The surface this binder covers has two parts: one face of a helix, where hydrophobic side chains sit between charged ones, and a neighboring stretch of strands and loops rich in acidic residues. It belongs to a DNA repair protein from Pseudomonadota, and the sequence used here may be just one domain of it. The binder is a 64-residue minibinder with two helices.

Target sequence: MNNVIEINGEKAVIAFDPEIQMLRGEFVGLNGGADFYAESVHALIEEGSKSLTVYLEMCREKGIEPRRKFSGRFNVRLDPDDHAAAVIAAAAAGKSLNEWIVRAIREAAE

Starting binder: DEDFIELLFLIIRVLVIELFFDLRDDGDDDDDDDRREKLRRIQHDLAKIYKILKKLYEAEEEAQ

Folding the sequences together gives this model.
């Protein structure tokens, strides 16, 4: 997770886009926003700050909560074979599928 | 000129954010990743245009 930075208190993921030879940033944990691009890290941080400022002002004007809330519930689509493997692995571990998946997510996010 | 390019990009930024809010009409957590991917493609194409415009502006300044 070495491609996460913080701009004005908000976390953003950055990546190099080789097709256009620019750095791309995207805020995570917000209900929206415009991605930002630049040719250097310093310029990328400046563009991200501009994008965040515009986004937050628009949220304020519209009465929209700017930060995403996570319910802890979501749906996934799995290949049937992966679904079956997860069921078997959970049973072998003496866990419900939900418990097994929660542990797997926790370990992967470390 | 450079001021015009910056104004244009500000307008584009506002429009992208408005598009994101409009696409929220379906509005559950499961659609959020799909919506972000669609907007990401649009913004990628806009970044290409921005880079081209900046290079054209810089070339015009050097020719003066």
């Amino acid at each position: 997770m070495n491609n996460v930075i913080e701009i004005n208190g908000e976390k953003a993921v950055i990546a190099f886009d080789p097709e256009i030879q620019m750095l791309r940033g995207e805020f995570v944990g917000l209900n929206g926003g415009a991605d930002f691009y630049a040719e250097s890290v310093h310029a990328l941080i400046e563009e991200g700050s501009k994008s965040l400022t515009v986004y937050l002002e628009m949220c304020r004007e519209k009465g929209i909560e700017p930060r995403r809330k996570f319910s802890g519930r979501f749906n996934v689509r799995l290949d049937p074979d992966d679904h079956a493997a997860a069921v078997i692995a959970a049973a072998a571990a003496g866990k419900s599928l939900n418990e097994w998946i929660v542990r797997a997510i926790r370990e992967a996010a470390e | 000129d450079e001021d015009f390019i910056e104004l244009l990009f500000l307008i584009i930024r506002v429009l992208v954010i408005e598009l994101f809010f409009d696409l929220r009409d379906d509005g559950d957590d499961d659609d959020d990743d799909d919506r972000r991917e669609k907007l990401r493609r649009i913004q990628h194409d806009l970044a290409k245009i921005y880079k081209i415009l900046k290079k054209l502006y810089e070339a015009e300044e050097e020719a003066q």

All structures and binding effects here are predictions, obtained by evaluating computer-built interfaces, and none has been measured. A script picks the substitutions for each variant and applies them to the parent sequence, the best design up to that point.

The first variant is F9M, in binder helix 1, where the phenylalanine only grazes the target's E47. The modelled interface improves. Methionine makes equally little contact with E47, but its neighbors shift: the binder's L10 now meets the target's V54, while the binder's R13 leaves V54 for the target's A34. A flexible side chain may let the helix settle differently, although the contacts at position 9 don't explain the gain. F9M enters the parent sequence.

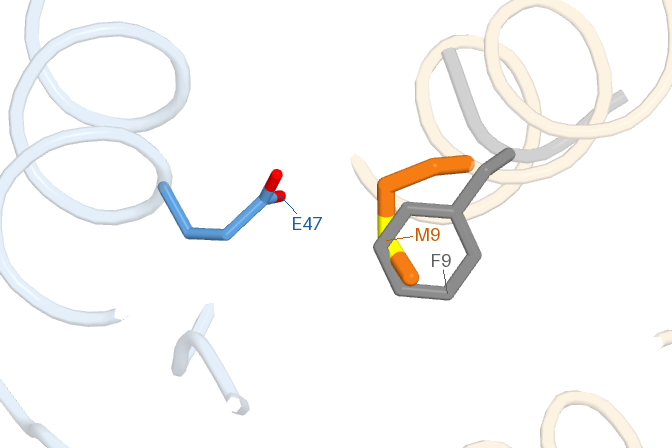
F9M beside the target's E47, with the old side chain in gray, the new one in orange and target residues in blue. These views use one predicted model apiece and draw its polar contacts as dashes; a bond that most other predictions lack is treated as absent in the text.

Next comes F21D+K48R. In helix 1, F21 nestles among the target's Y55, M58, C59, K62 and I64, and in helix 2, K48 lies against the target's E19 and I20, forming a salt bridge with E19. Predicted binding is weaker. D21 pairs with K62 and still touches M58 but loses the rest of the patch, and R48 keeps only I20. Trading a well-surrounded aromatic ring for a small charged group is probably costly, though the lost E19 salt bridge could share the blame.

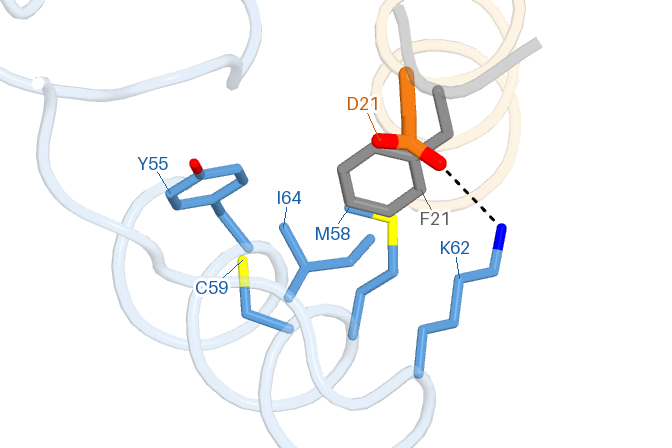
F21D with the target's Y55, M58, C59, K62 and I64.

F20W enlarges a helix 1 ring that rests on the target's loop glycines G32 and G33. This substitution is expected to reduce affinity. Tryptophan touches the same glycines and finds no new partner, while the binder's E6 loses its salt bridge to the target's K50 and the binder's L10 leaves the target's V54. Glycines expose a backbone surface on which a flat ring can lie, but the bulkier indole may nudge the helix out of position.

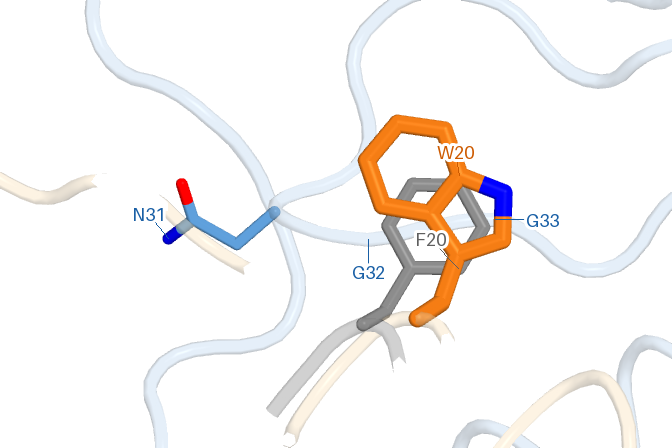
F20W with the target's N31, G32 and G33.

In helix 2, A47L replaces an alanine that touches the target's Y37. By the model, this variant is more likely to bind. Leucine keeps Y37 and also reaches the target's I20, so it plausibly fills a hydrophobic space that a methyl group leaves open. Across the interface, the binder's R13 gains a hydrogen bond to the target's S51. The parent sequence is now F9M+A47L.

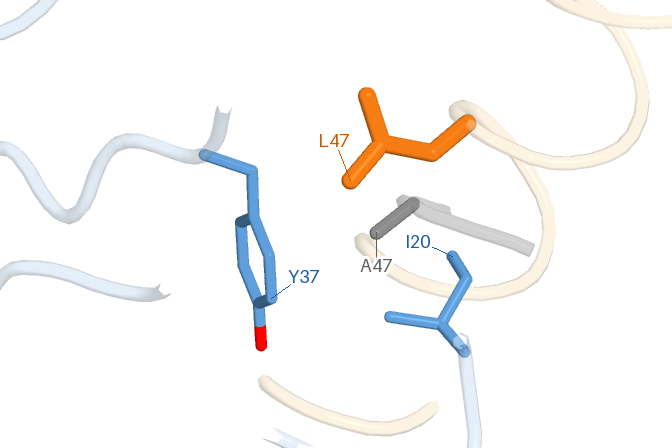
A47L with the target's I20 and Y37.

R40E reverses a charge in helix 2. The binder's R40 forms salt bridges with the target's D17 and E19, but it also lies against the target's R24, another positive residue. The modelled interface deteriorates. Glutamate does pair with R24, yet it gives up the earlier salt bridges and puts a negative charge near D17. This region of the target is mostly acidic, so relieving the local repulsion seems to cost more than it returns.

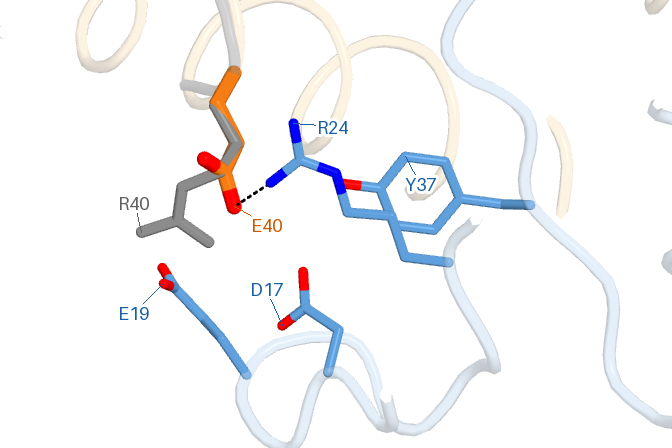
R40E with the target's D17, E19, R24 and Y37.

D33S changes a helix 2 aspartate that has no lasting contact with the target. Predicted binding is essentially unchanged. Serine makes no regular contact either, which suggests that this position has little say in the interface. The parent sequence keeps D33.

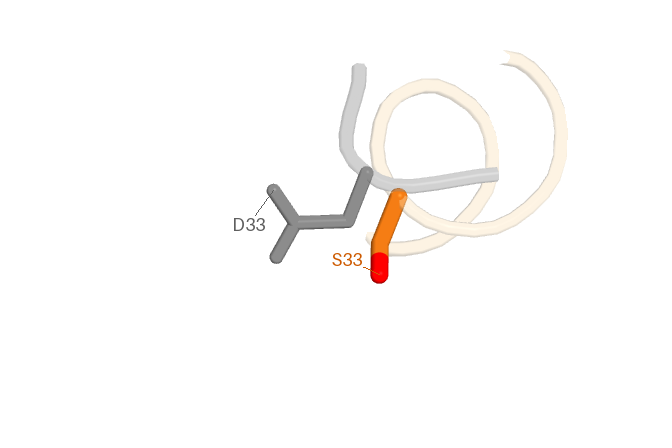
D33S, with no target residue near enough to draw.

The next variant is I17L+K48V. The binder's I17 sits in helix 1 against the target's A34, V54, Y55 and M58, whereas K48 has no consistent partner in the current parent sequence. The pair is predicted to diminish binding sharply. Leucine keeps all of isoleucine's neighbors and adds the target's G33, and V48 just brushes the target's I20. Around them, however, the binder's R13, V14 and F20 lose contacts with the target's S51, M58 and D35, respectively. Leucine's different branching may unseat helix 1, or valine may suit helix 2 poorly, since it favors helices less than lysine does. This variant cannot separate the two effects.

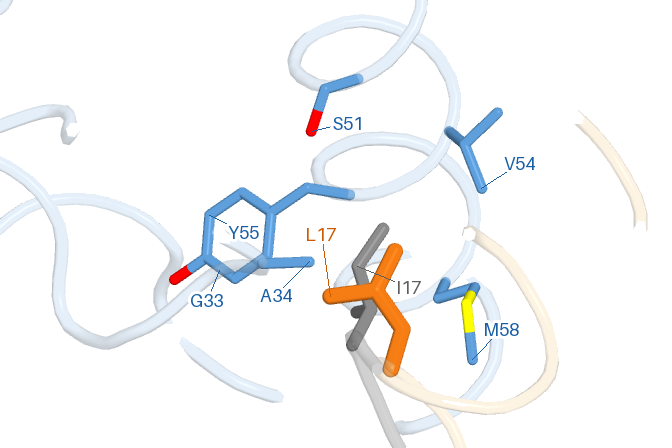
I17L with the target's G33, A34, S51, V54, Y55 and M58.

K51M alters a helix 2 lysine that touches the target's M22 and donates a hydrogen bond to the backbone of the target's I20. The model makes this variant less likely to bind. Methionine preserves the M22 contact but has no amino group to offer the backbone. The pose shifts too, with the binder's Y50 reaching the target's E47 and the binder's R36 losing its salt bridges. The lysine's polar tip probably helps hold helix 2 in place.

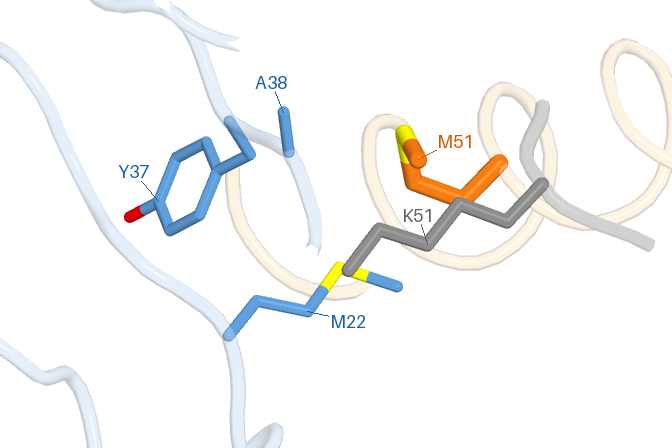
K51M, with the old binder overlaid on the new pose, beside the target's M22, Y37 and A38.

R40E+K54R combines two substitutions in helix 2. Binder R40 bridges to the target's D17 and E19 as before, and binder K54 has no regular partner. Predicted binding is weaker than for the parent sequence. E40 pairs with the target's R24 but sits close to its E26, while R54 forms a new salt bridge with the target's E39. The result matches that of R40E alone, so whatever R54 contributes appears too little to offset the charge reversal.

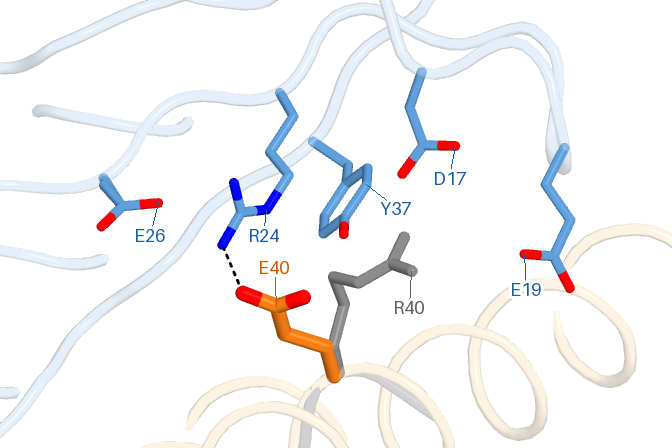
R40E with the target's D17, E19, R24, E26 and Y37.

R36K+A63N also falls within helix 2. The binder's R36 forms salt bridges with the target's E26 and D35 while sitting near the target's positive R24, and A63 makes no consistent contact. The modelled interface is about as good as before. Neither K36 nor N63 holds on to the target. Perhaps the attraction and repulsion felt by the arginine roughly cancel, or its salt bridges are too exposed to be worth much. The parent sequence stays the same.

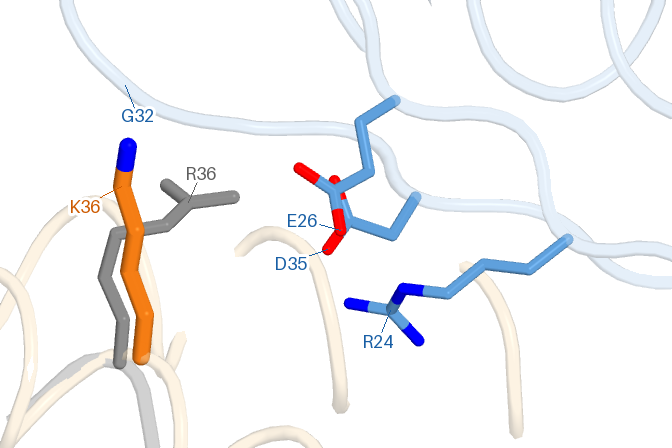
R36K with the target's R24, E26, G32 and D35.

F20Y+Q43T changes both helices. Binder F20 lies across the target's G32, G33 and D35, and binder Q43 touches the target's Y37 and hydrogen-bonds to the backbone of D35. Together the substitutions are expected to enhance affinity. Tyrosine keeps the ring's contacts and adds a hydrogen bond to D35, while threonine retains Y37 but gives up the backbone bond. The binder's V16 also reaches D35, its R40 pairs with the target's E26, and its R36 loses its salt bridges. Unlike tryptophan, tyrosine offers this loop a ring of the original size with a hydroxyl suited to aspartate. That could explain the gain, but Q43T may contribute as well, and both join the parent sequence.

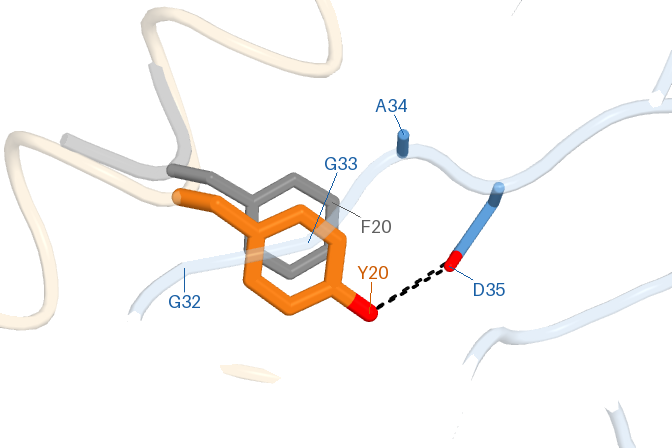
F20Y with the target's G32, G33, A34 and D35.

R40E+K54R is then applied to this new parent sequence, in which binder R40 lies against the target's R24 and forms a salt bridge with its E26. Binder K54 still lacks a regular partner. This time predicted binding is much weaker. E40 pairs with the target's R24 and R54 with its E39, but the link to E26 is gone. With the binder's R36 no longer engaging the acidic patch, R40 may now matter more. Evidently a variant can gain salt bridges and still fare poorly.

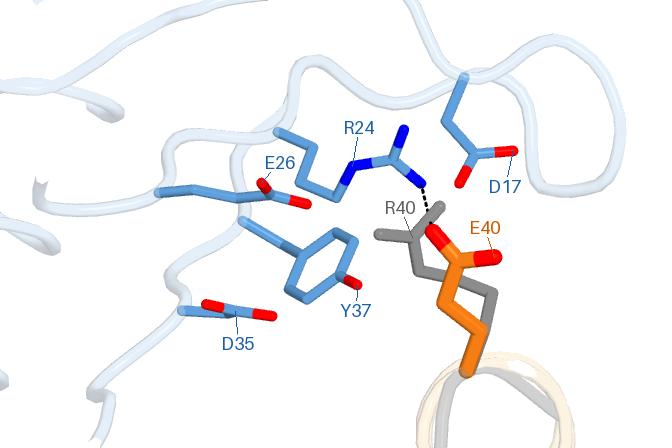
R40E with the target's D17, R24, E26, D35 and Y37.

In E18S+D32E, the binder's E18 in helix 1 runs along the target's M58 and forms a salt bridge with its K62, while the binder's D32 in helix 2 has no lasting contact. The modelled interface deteriorates markedly. Serine hardly reaches M58 and loses K62, and E32 gains no partner. The binder's V14 also leaves M58, and its Y20 loses the hydrogen bond to the target's D35. Glutamate 18 looks well suited to its site, with a stem to cover methionine and a charge to meet lysine, but either substitution could contribute to the drop.

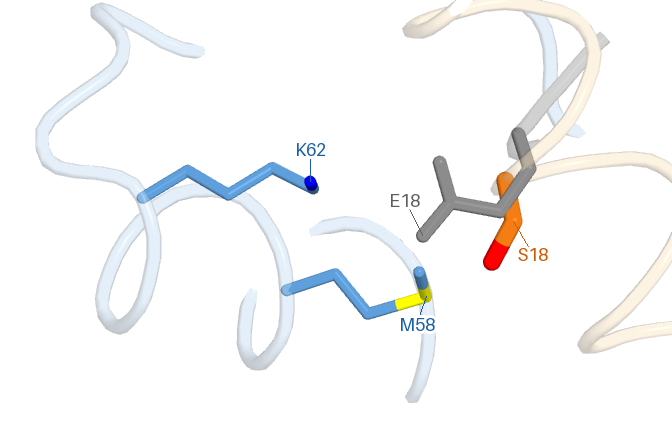
E18S with the target's M58 and K62.

D32E on its own lengthens that same non-contacting aspartate. It is predicted to diminish binding, though by less than the pair. E32 again has no steady partner, while the binder's V16 leaves the target's D35 and its H44 meets the target's Y37. The contacts give no clear reason for the loss. The comparison does suggest that E18S accounts for the extra damage in the previous variant.

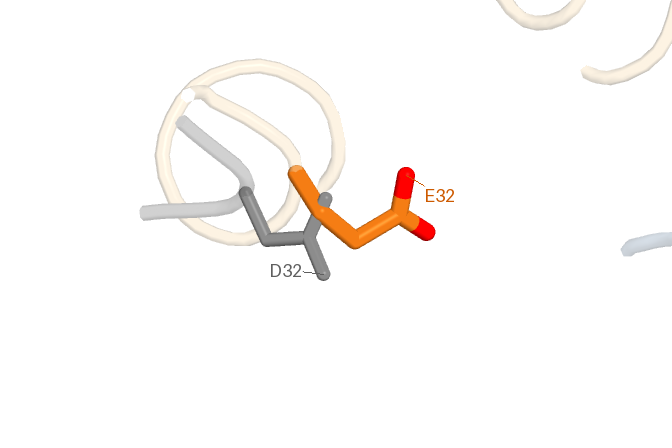
D32E, with no target residue close enough to show.

V16S+E18S puts two serines into helix 1, where binder V16 touches the target's D35 and binder E18 engages its M58 and K62. By the model, the variant is far less likely to bind. S16 makes no regular contact, S18 only skims M58, and the binder's Y20 loses its hold on D35. Serine is short and favors helices only weakly, so both the packing and the helix may suffer. Both variants containing E18S fall steeply, which points to E18 as important, although the share due to V16S is unknown.

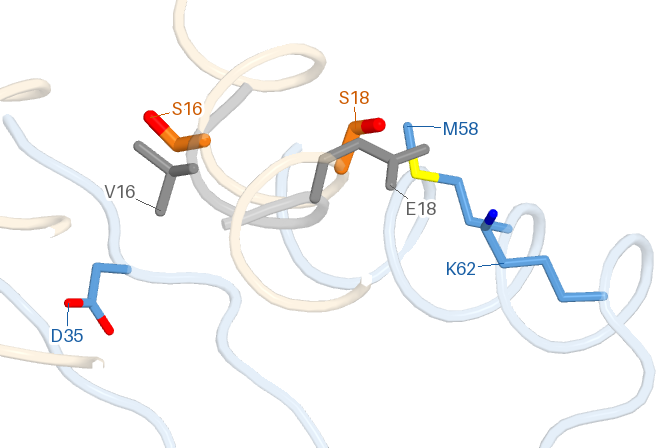
V16S+E18S with the target's D35, M58 and K62.

R36K alone replaces a helix 2 arginine that no longer has a consistent partner on the target. Expected affinity stays about the same. Lysine makes only a glancing contact with the target's E26. As in the earlier pair, the choice between these two positive residues seems to matter little, and the parent sequence keeps R36.

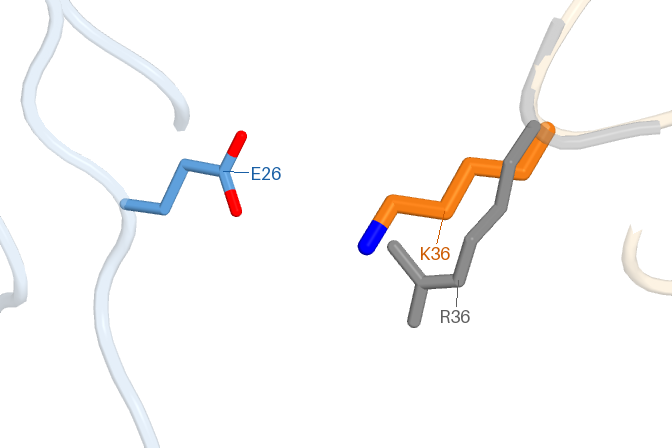
R36K beside the target's E26.

The best design overall carries F9M+F20Y+Q43T+A47L. Its predicted binding is much stronger than that of the starting binder, and the model is confident in its interface.

Final binder: DEDFIELLMLIIRVLVIELYFDLRDDGDDDDDDDRREKLRRITHDLLKIYKILKKLYEAEEEAQ

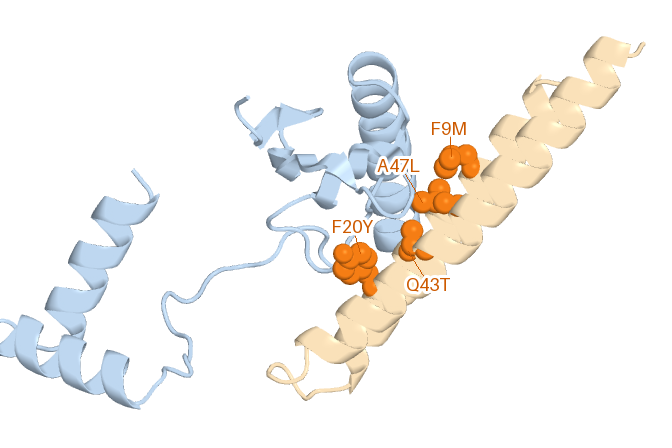
The final complex, with the target in pale blue, the binder in pale orange and the side chains that differ from the start as orange spheres.

Against the target's helix, the predictions favor a hydrophobic core with charged edges. Binder I17 covers the target's V54, Y55 and M58, and binder F21 fills the patch running from Y55 to I64, though each was changed only alongside position 48. At one edge, a long acidic residue at binder position 18 meets the target's M58 and K62. At the other, binder R13 engages the target's E47 and S51 in the final model but was never varied. Nearby, methionine is preferred to phenylalanine at binder position 9, for reasons that remain unclear.

Over the target's loops and strands, the predictions favor a single aromatic ring at binder position 20, lying on the target's G32 and G33. The best design uses tyrosine there, bonded to the target's D35, together with threonine at binder position 43. They also favor leucine at binder position 47 against the target's I20 and Y37, arginine at 40 facing the acidic patch, and lysine at 51 to reach the backbone of the target's I20.

In the binder, the predictions argue against glutamate at 40, tryptophan at 20, methionine at 51 and serine at 18, and against the pairs F21D+K48R and I17L+K48V. Positions 33, 36 and 63 tolerate the substitutions tried, but D32E shows that even a mild change away from the target can weaken predicted binding.